Antibody Fv design against sporulation protein YabP

The target was YabP, a sporulation protein from Clostridium. The site was a stretch of beta strands and adjoining loops bearing hydrophobic, polar and charged side chains.

Target sequence: MEENITRSEKSELKLEDRRVLTVTGVLEVINFDEEKINLNTILGALQILGECLKINKIDVKDGNVSISGKIKALNYKTHQKKKRKKLSIFKRLQKRD

Starting Fv: VH: EVQLVESGGGLVQPKGSLKLSCAASGFTFSDYSMNWVRQAPGKGLEWVARIVFLAGKWVTYYADSVKDRFTISRDDSQSMLYLQMNNLKTEDTAMYYCVRSSRGYWGQGTSVTVSS VL: DIQMTQSPASLSASVGETVTITCRASGNNYWELAWFQQKQGKSPQLLVYNLNTLKDGVPSRFSGSGSGTQYSLKINSLQPEDFGSYYCQHQSLNSWTFGGGTKLEIK

Folding the sequences together gives this model.
Amino acid sequence: MEENITRSEKSELKLEDRRVLTVTGVLEVINFDEEKINLNTILGALQILGECLKINKIDVKDGNVSISGKIKALNYKTHQKKKRKKLSIFKRLQKRD
Amino acid sequence: EVQLVESGGGLVQPKGSLKLSCAASGFTFSDYSMNWVRQAPGKGLEWVARIVFLAGKWVTYYADSVKDRFTISRDDSQSMLYLQMNNLKTEDTAMYYCVRSSRGYWGQGTSVTVSS
Amino acid sequence: DIQMTQSPASLSASVGETVTITCRASGNNYWELAWFQQKQGKSPQLLVYNLNTLKDGVPSRFSGSGSGTQYSLKINSLQPEDFGSYYCQHQSLNSWTFGGGTKLEIK
Repeated sequence: MEENITRSEKSELKLEDRRVLTVTGVLEVINFDEEKINLNTILGALQILGECLKINKIDVKDGNVSISGKIKALNYKTHQKKKRKKLSIFKRLQKRD
Repeated sequence: EVQLVESGGGLVQPKGSLKLSCAASGFTFSDYSMNWVRQAPGKGLEWVARIVFLAGKWVTYYADSVKDRFTISRDDSQSMLYLQMNNLKTEDTAMYYCVRSSRGYWGQGTSVTVSS
Repeated sequence: DIQMTQSPASLSASVGETVTITCRASGNNYWELAWFQQKQGKSPQLLVYNLNTLKDGVPSRFSGSGSGTQYSLKINSLQPEDFGSYYCQHQSLNSWTFGGGTKLEIK
């Protein structure tokens, strides 16, 4: 008996005016700063390069990440698709004192 | 010109407290994540703490060696970064650097000596 | 939880030689590798970021390379001002990790 709990079976990029980027199929936010954001996606690792980059929203249910800033480049690293993982992004964002 | 100027270092006894400051200028401070990095005399670089803007709020992270003793904070209206250091140990003796997350800009450091 | 193992710990070389310093990551670091130079008594200075991008003003005799878990900083035709300590660095979501450093000394 299989339960269909996978939210996104594809990964999409929506880029508006090179200022707002929405990425779906995100498994993990690997690291980031104001000039780069590295994401694990179901299509492999994705590097986003730019200026004044900010992660505005993270939707853990759907694996959606919203990014703003001046987008300069979008680079996929890997030819291998990653196996599905639990979305663990929320645990890393909820650091407590 | 980007500038980061640390202050507040000094000599302090073990179990004491000290608050470091970093004055930032030459850039829009509120747009940038910030770090503290330290270097013990004759040793390598050790990351201490970071404050980053993530999903609508400032989030803090700490090295295991300082967790629950040190607190990084910022005041964007004054372009200031802080490091509150409590329950200090001799192994906290180091030069402390304020570093902008882009890593191209380091302050000149402020020296902390923890000695009995 | 990426650890950075930097080698060698010290290196002696003459002006005009080419040297390579290596850094091994314990896991995939996703292009997130930088190199810093620190001269005695000074703050570190960024040389290379994003694996192989030179910071503005850094001489072209410096180059970064690597893939997977193995990374290198190459310095061609050493100059007197290149002697000092070098550190690799990785940035993760919640931490920075520096390599142990390489002290480059004049032979």

All structures and outcomes here were computed predictions, and none came from an experiment. Binder residues carry H: or L: for the heavy or light chain, and target residues have no prefix. Numbering is sequential along each chain and follows no antibody scheme. Each round modified the incumbent, the best design so far, and was compared with it. Substitutions were kept only where stated.

Round 1 tried H:Ser33Arg/H:Ser101Arg. H:Ser33 had hydrogen-bonded to Glu34 through both backbone and side chain, while H:Ser101 grazed Asp33 and Glu34. Predicted affinity decreased. H:Arg33 formed a salt bridge with Glu34, and H:Arg101 with Asp33. However, H:Arg33 also took over the Phe32 backbone hydrogen bond from H:Arg50, and L:Tyr30 lost its bond to Lys82. Disturbing the existing network may have cost more than the charge pairs returned.

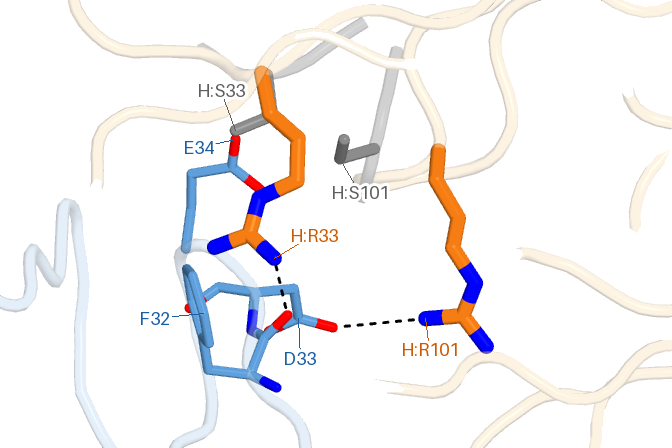
H:Ser33Arg/H:Ser101Arg beside Phe32, Asp33 and Glu34, with old side chains gray, new ones orange and target residues blue. Dashes in these pictures mark polar contacts in a single prediction; some don't hold up in repeat predictions, and the text doesn't count them.

Round 2 made H:Ser101Asp/H:Arg103Trp, replacing the serine near Asp33 and Glu34 and an arginine with no lasting target contact. The variant ranked about level. H:Asp101 lay against Asp33, close to the like charge of Glu34, and H:Trp103 found no partner. A new hydrogen bond from L:Glu32 to Asn31 perhaps offset some repulsion.

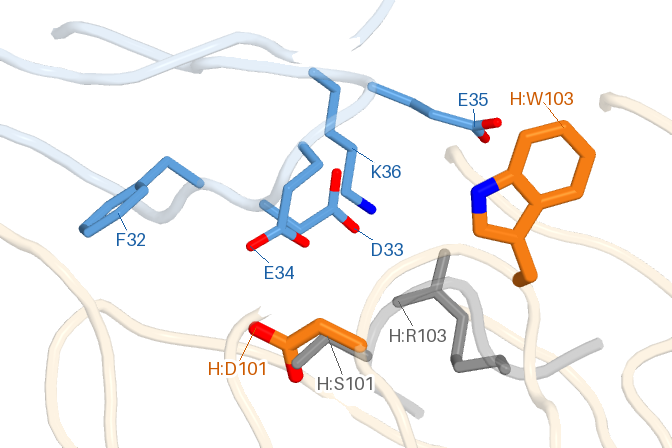
H:Ser101Asp/H:Arg103Trp with the target segment from Phe32 to Lys36.

Round 3 introduced H:Ser33Arg/H:Leu54Tyr. The serine had held Glu34, and the leucine sat among Phe32, Ile55, Ile58 and Leu93. The design ranked lower. The pose shifted, H:Tyr54 missed Leu93, and H:Arg33 again displaced H:Arg50 from the Phe32 backbone, keeping only a backbone bond to Glu34. Either larger side chain could have spoiled the fit.

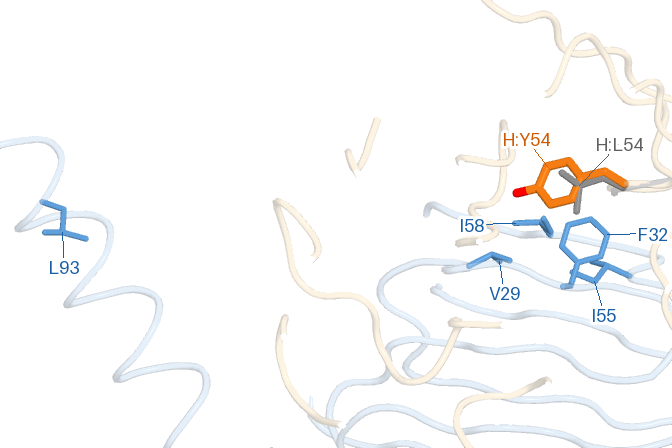
H:Leu54Tyr with Phe32, Ile55, Ile58 and Leu93.

Round 4 tested H:Ser33Lys/H:Phe53Asp, changing the Glu34-bonded serine and a ring that skimmed Phe32 and Lys54. Predicted affinity decreased sharply. The complex could not be modelled reliably, so there were no new contacts to interpret. The recurring losses suggested that H:33 suited a small residue, even when a longer one complemented the target's charge.

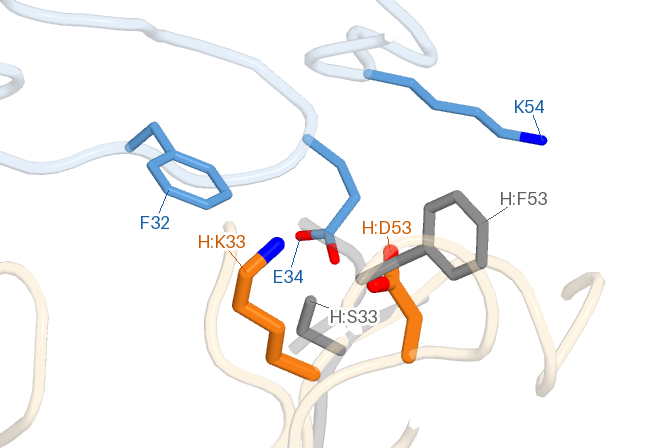
H:Ser33Lys/H:Phe53Asp with Phe32, Glu34 and Lys54.

Round 5 made L:Asn28Ser/L:Leu93Gln. L:Asn28 had no regular partner, whereas L:Leu93 rested on Phe32 and shared a backbone hydrogen bond with Ile30. The pair was predicted to be harmless. L:Gln93 preserved both interactions, as might be expected where the main chain supplied the hydrogen bond.

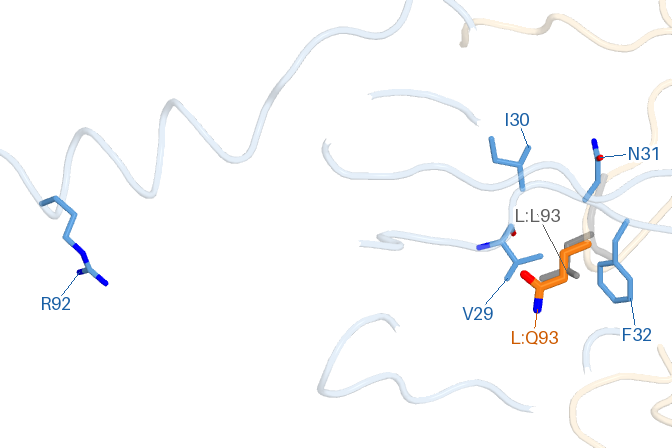
L:Leu93Gln with Val29, Ile30, Asn31 and Phe32.

Round 6 brought H:Lys57Glu/L:Glu32Ser. The lysine had made no stable contact, while the glutamate touched Asn31 and formed a salt bridge with Lys36. Predicted affinity was essentially unchanged. L:Ser32 only brushed Asn31, and the bond from L:Tyr30 to Lys82 disappeared. The salt bridge seemed dispensable here, possibly because pairing charges means giving up their contact with water.

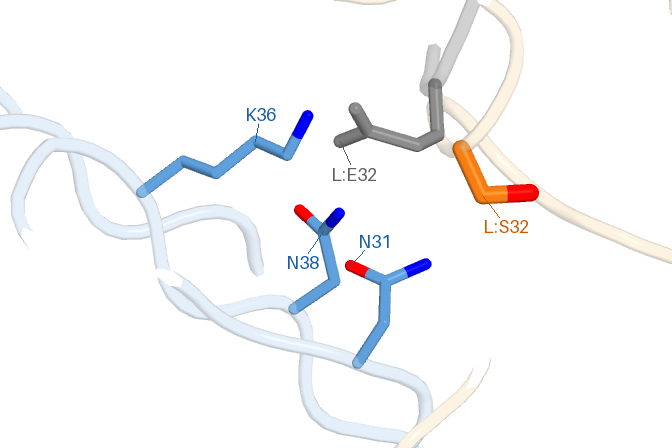
L:Glu32Ser with Asn31, Lys36 and Asn38.

Round 7 tried H:Asp31Met/L:Asn50Gln. The aspartate had formed a salt bridge with Lys54, and the asparagine a hydrogen bond with Lys36. Predicted affinity increased, and the variant became the incumbent. H:Met31 settled against Cys52 and L:Gln50 against Lys36, while L:Tyr30 let go of Lys82. Packing by the longer side chains may have outweighed the lost polar bonds, though their contributions could not be separated.

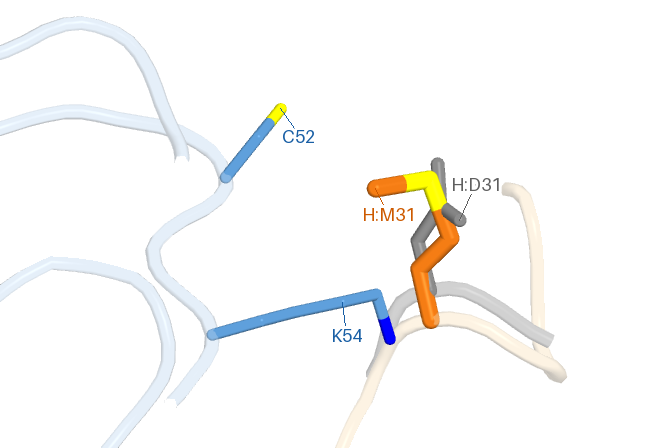
H:Asp31Met with Cys52 and Lys54.

Round 8 tested H:Ser102Leu/L:Ser92Pro. H:Ser102 had lain against Asp33 and Glu35, and L:Ser92 lightly touched Ile30 and Asn31. The combination was predicted to be harmful. Both replacements kept those contacts, but H:Ser33 lost its side-chain bond to Glu34 and L:Tyr30 left Ala45. A greasy leucine beside acidic residues, or proline's constrained backbone, may have unsettled the neighbouring loops.

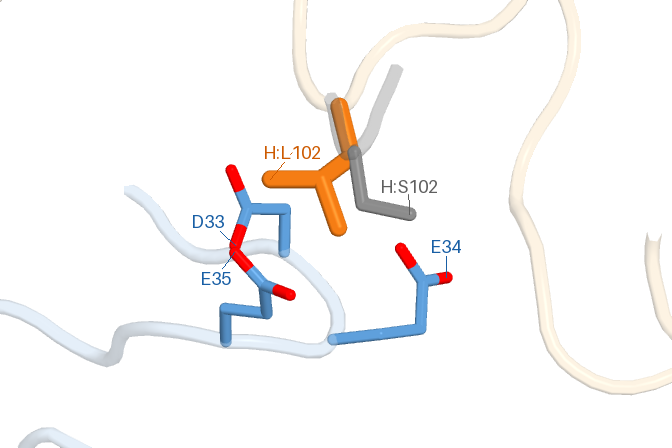
H:Ser102Leu with Asp33, Glu34 and Glu35.

Round 9 introduced H:Ser102Arg/L:Tyr30His, replacing the serine beside Asp33 and Glu35 and the tyrosine covering Ile30 and Ala45. The design ranked far lower. H:Arg102 formed salt bridges with both acids but approached the positive Lys36, and L:His30 had no persistent contact. Lost hydrophobic packing and charge repulsion were both plausible causes.

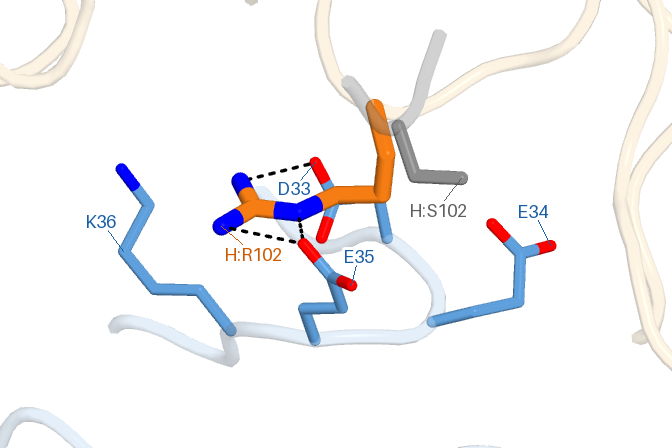
H:Ser102Arg with Asp33, Glu34, Glu35 and Lys36.

Round 10 made H:Leu54Asp/H:Ser102Gly. The leucine had occupied the patch around Phe32 and Ile55, and the serine adjoined Asp33 and Glu35. Predicted affinity decreased steeply, and no trustworthy pose emerged. Burying a carboxylate among hydrophobic groups is costly, which made H:Asp54 the likelier cause, although glycine could also have loosened its loop.

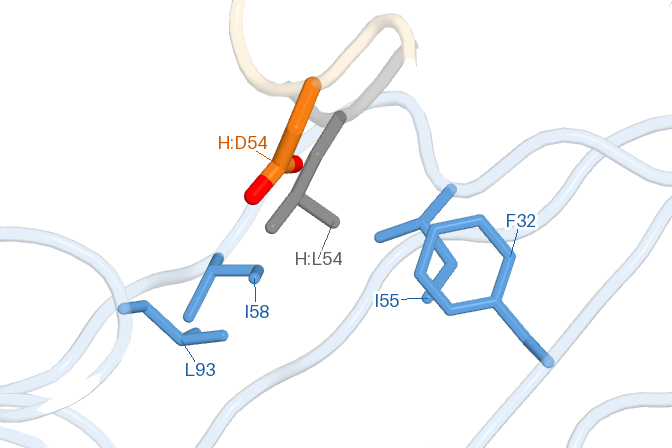
H:Leu54Asp laid onto the earlier design's pose, with Phe32, Ile55, Ile58 and Leu93.

Round 11 tried L:Gln50His/L:Leu93Phe. The glutamine had leaned on Lys36, and the leucine contacted Ile30 and Phe32. The ranking hardly moved. Those contacts survived, and L:Phe93 also reached Val29 and the target's Leu93. Hydrogen bonds appeared elsewhere, but H:Arg103 came near the like-charged Lys72, perhaps cancelling any gain.

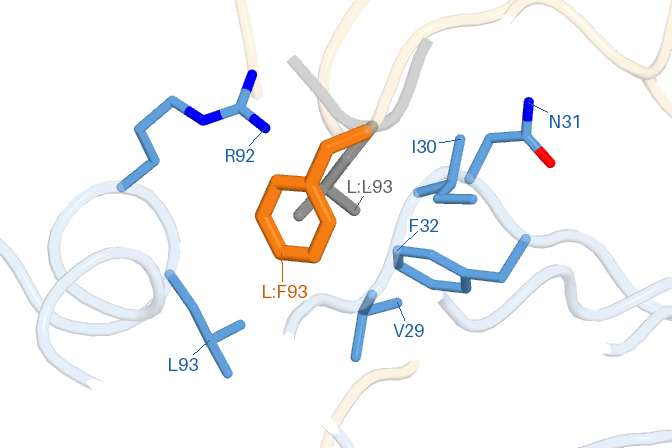
L:Leu93Phe with the target's Val29, Ile30, Phe32 and Leu93.

Round 12 tested L:Trp31His/L:Glu32Gly. The tryptophan had touched Ala45 and Lys77, while the glutamate met Asn31, paired with Lys36 and hydrogen-bonded to Asn38. The variant ranked lower. L:His31 lay against Ile30 and Asn38 instead, and L:Gly32 lost hold of the target. Shrinking two adjacent side chains together probably removed too much of this loop's contact surface.

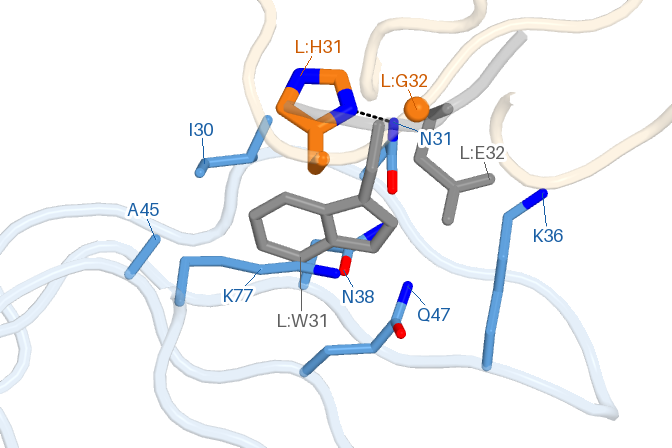
L:Trp31His/L:Glu32Gly with Ile30, Asn31, Lys36, Asn38, Ala45 and Lys77.

Round 13 brought H:Ser33Glu/L:Glu32Arg, altering the partners of Glu34 and Lys36, respectively. The pair was predicted to be very harmful. The pose was too uncertain to read, but each substitution would have set a like charge beside its former partner, so repulsion was a reasonable explanation.

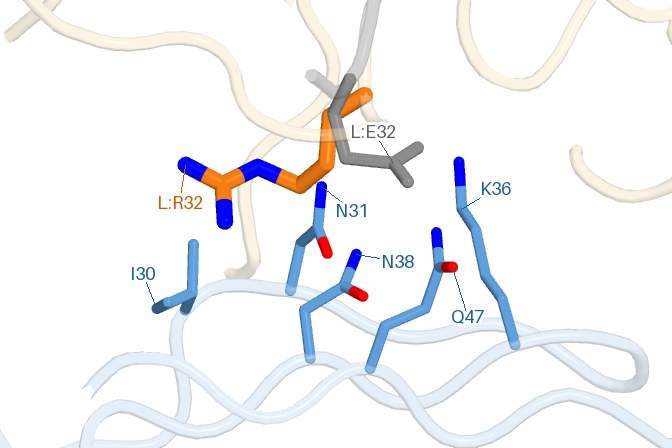
L:Glu32Arg laid onto the earlier design's pose, with Asn31, Lys36 and Asn38.

Round 14 made H:Arg103His/L:Trp31His. In this incumbent the arginine formed a salt bridge with Glu35, and the tryptophan rested on Ala45 and Lys77. Predicted affinity decreased. H:His103 held Glu35 by a hydrogen bond, while L:His31 made no consistent contact. Histidine at L:31 had now appeared in two losing variants, suggesting a poor fit without isolating it.

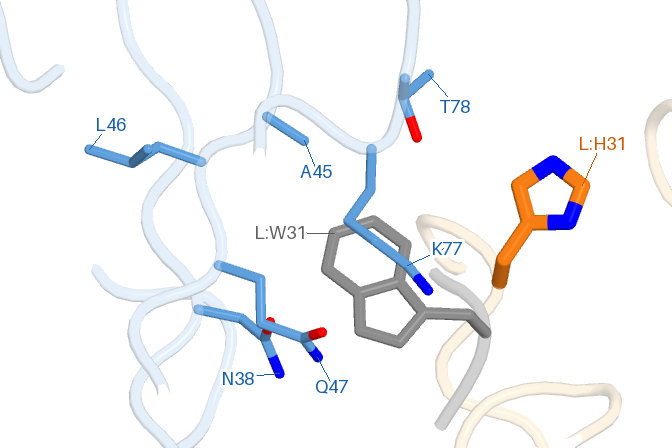
L:Trp31His with Asn38, Ala45, Gln47 and Lys77.

Round 15 introduced H:Arg50Tyr/L:Trp31Asp, replacing the arginine bonded to the Phe32 backbone and the tryptophan on Ala45 and Lys77. Predicted affinity held about steady. H:Tyr50 merely grazed Phe32 and L:Asp31 disengaged, but L:Gln91 picked up a bond to the Phe32 backbone and L:Leu93 reached Val29. These gains may have compensated, and the tryptophan was apparently not essential.

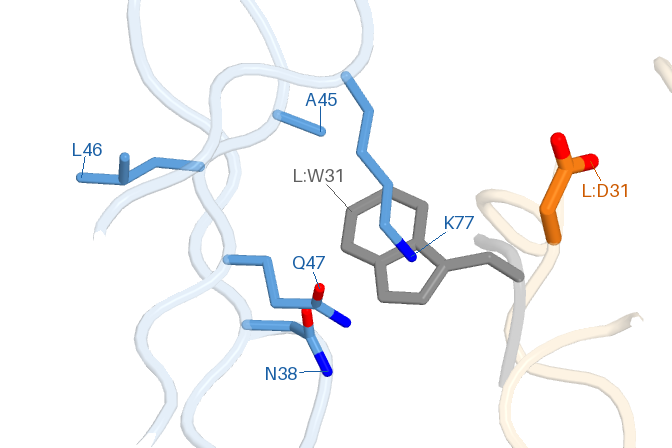
L:Trp31Asp with Asn38, Ala45, Gln47 and Lys77.

Round 16 tried H:Phe53Met/H:Arg103Gly. The phenylalanine had skimmed Phe32 and Lys54, and the arginine paired with Glu35. The design ranked higher and became the incumbent. H:Met53 remained peripheral and H:Gly103 scarcely reached Glu35, but L:Trp31 gained contact with Leu46 and L:Gln50 hydrogen-bonded to Gln47. Contacts at the substituted positions did not explain the gain, which may have come from better seating of the light chain.

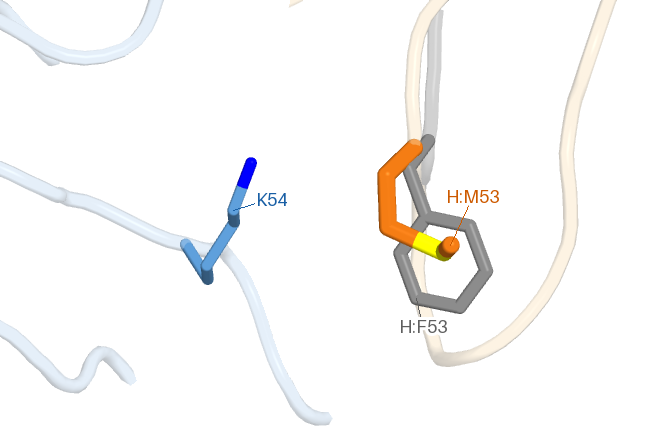
H:Phe53Met with Lys54.

Round 17 tested H:Gly104Lys/L:Ser92Thr. The glycine had no settled contact, and the serine brushed Ile30 and Asn31. The pair was predicted to be helpful and was carried forward. In a shifted pose, H:Lys104 formed a salt bridge with Glu35. New hydrogen bonds joined H:Ser101 to Glu34, H:Ser102 to Asp33 and H:Arg50 to Asn31, although H:Ser102 lost its packing and L:Trp31 a bond to Asn38. Better engagement of the acidic stretch seemed the likely reason, but L:Thr92, still marginal, could have helped indirectly.

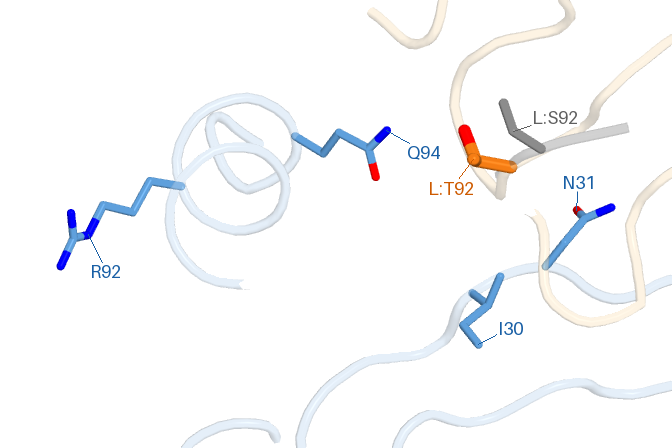
L:Ser92Thr with Ile30, Asn31, Arg92 and Gln94.

Round 18 made L:Leu51Asp/L:Thr92Ser. The leucine had no regular target partner, and the threonine just reached Ile30 and Asn31. The variant ranked about the same. Neither position changed its contacts, though L:Gln50 lost a bond to Asn38. That serine could return without clear cost pointed toward H:Lys104 as the source of the previous gain, although L:Asp51 clouded the comparison.

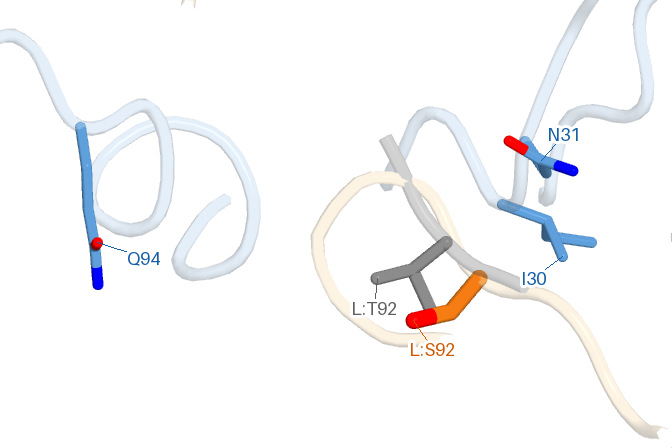
L:Thr92Ser with Ile30, Asn31 and Gln94.

The best design overall came from round 17 and ranked far higher than the start, with a confidently predicted interface. It carried H:Asp31Met/H:Phe53Met/H:Arg103Gly/H:Gly104Lys/L:Asn50Gln/L:Ser92Thr.

Final Fv: VH: EVQLVESGGGLVQPKGSLKLSCAASGFTFSMYSMNWVRQAPGKGLEWVARIVMLAGKWVTYYADSVKDRFTISRDDSQSMLYLQMNNLKTEDTAMYYCVRSSGKYWGQGTSVTVSS VL: DIQMTQSPASLSASVGETVTITCRASGNNYWELAWFQQKQGKSPQLLVYQLNTLKDGVPSRFSGSGSGTQYSLKINSLQPEDFGSYYCQHQTLNSWTFGGGTKLEIK

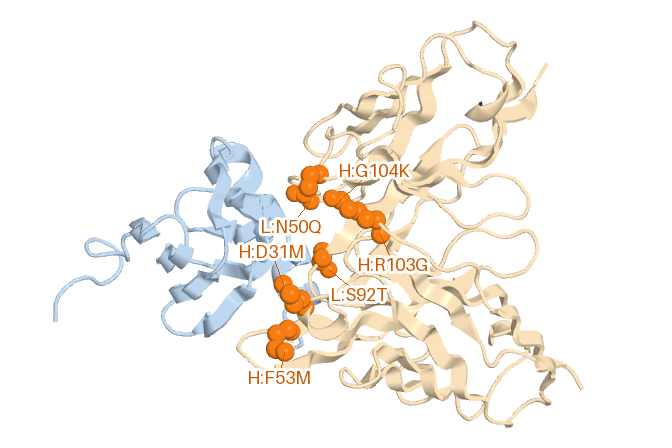
The final complex, with the target pale blue, the binder pale orange and side chains that differ from the start as orange spheres.

Because substitutions always came in pairs, preferences at single positions remained inferences. Along the acidic stretch from Asp33 to Glu35, the predictions favored small hydrogen-bonding side chains, especially serine at H:33 and H:102, with lysine at H:104 reaching Glu35 and glycine at H:103 beside it. They favored hydrophobic cover on either side: leucine at H:54 on Phe32 and Ile55, methionine at H:31 on Cys52, and tyrosine at L:30 on Ile30 and Ala45. Polar L:Glu32 and L:Gln50 suited Lys36 and Asn38, and L:Trp31 packed broadly nearby, though each was replaceable in some combination. Backbone bonds tied H:Ala55 to Ile55 and L:Leu93 to Ile30, the latter surviving quite different side chains. The predictions disfavored long or charged residues at H:33, bulk at H:102, an acid at H:54, histidine at L:30 or L:31, and arginine close to Lys36. Extra salt bridges did not rescue variants that also lost established hydrogen bonds or packing.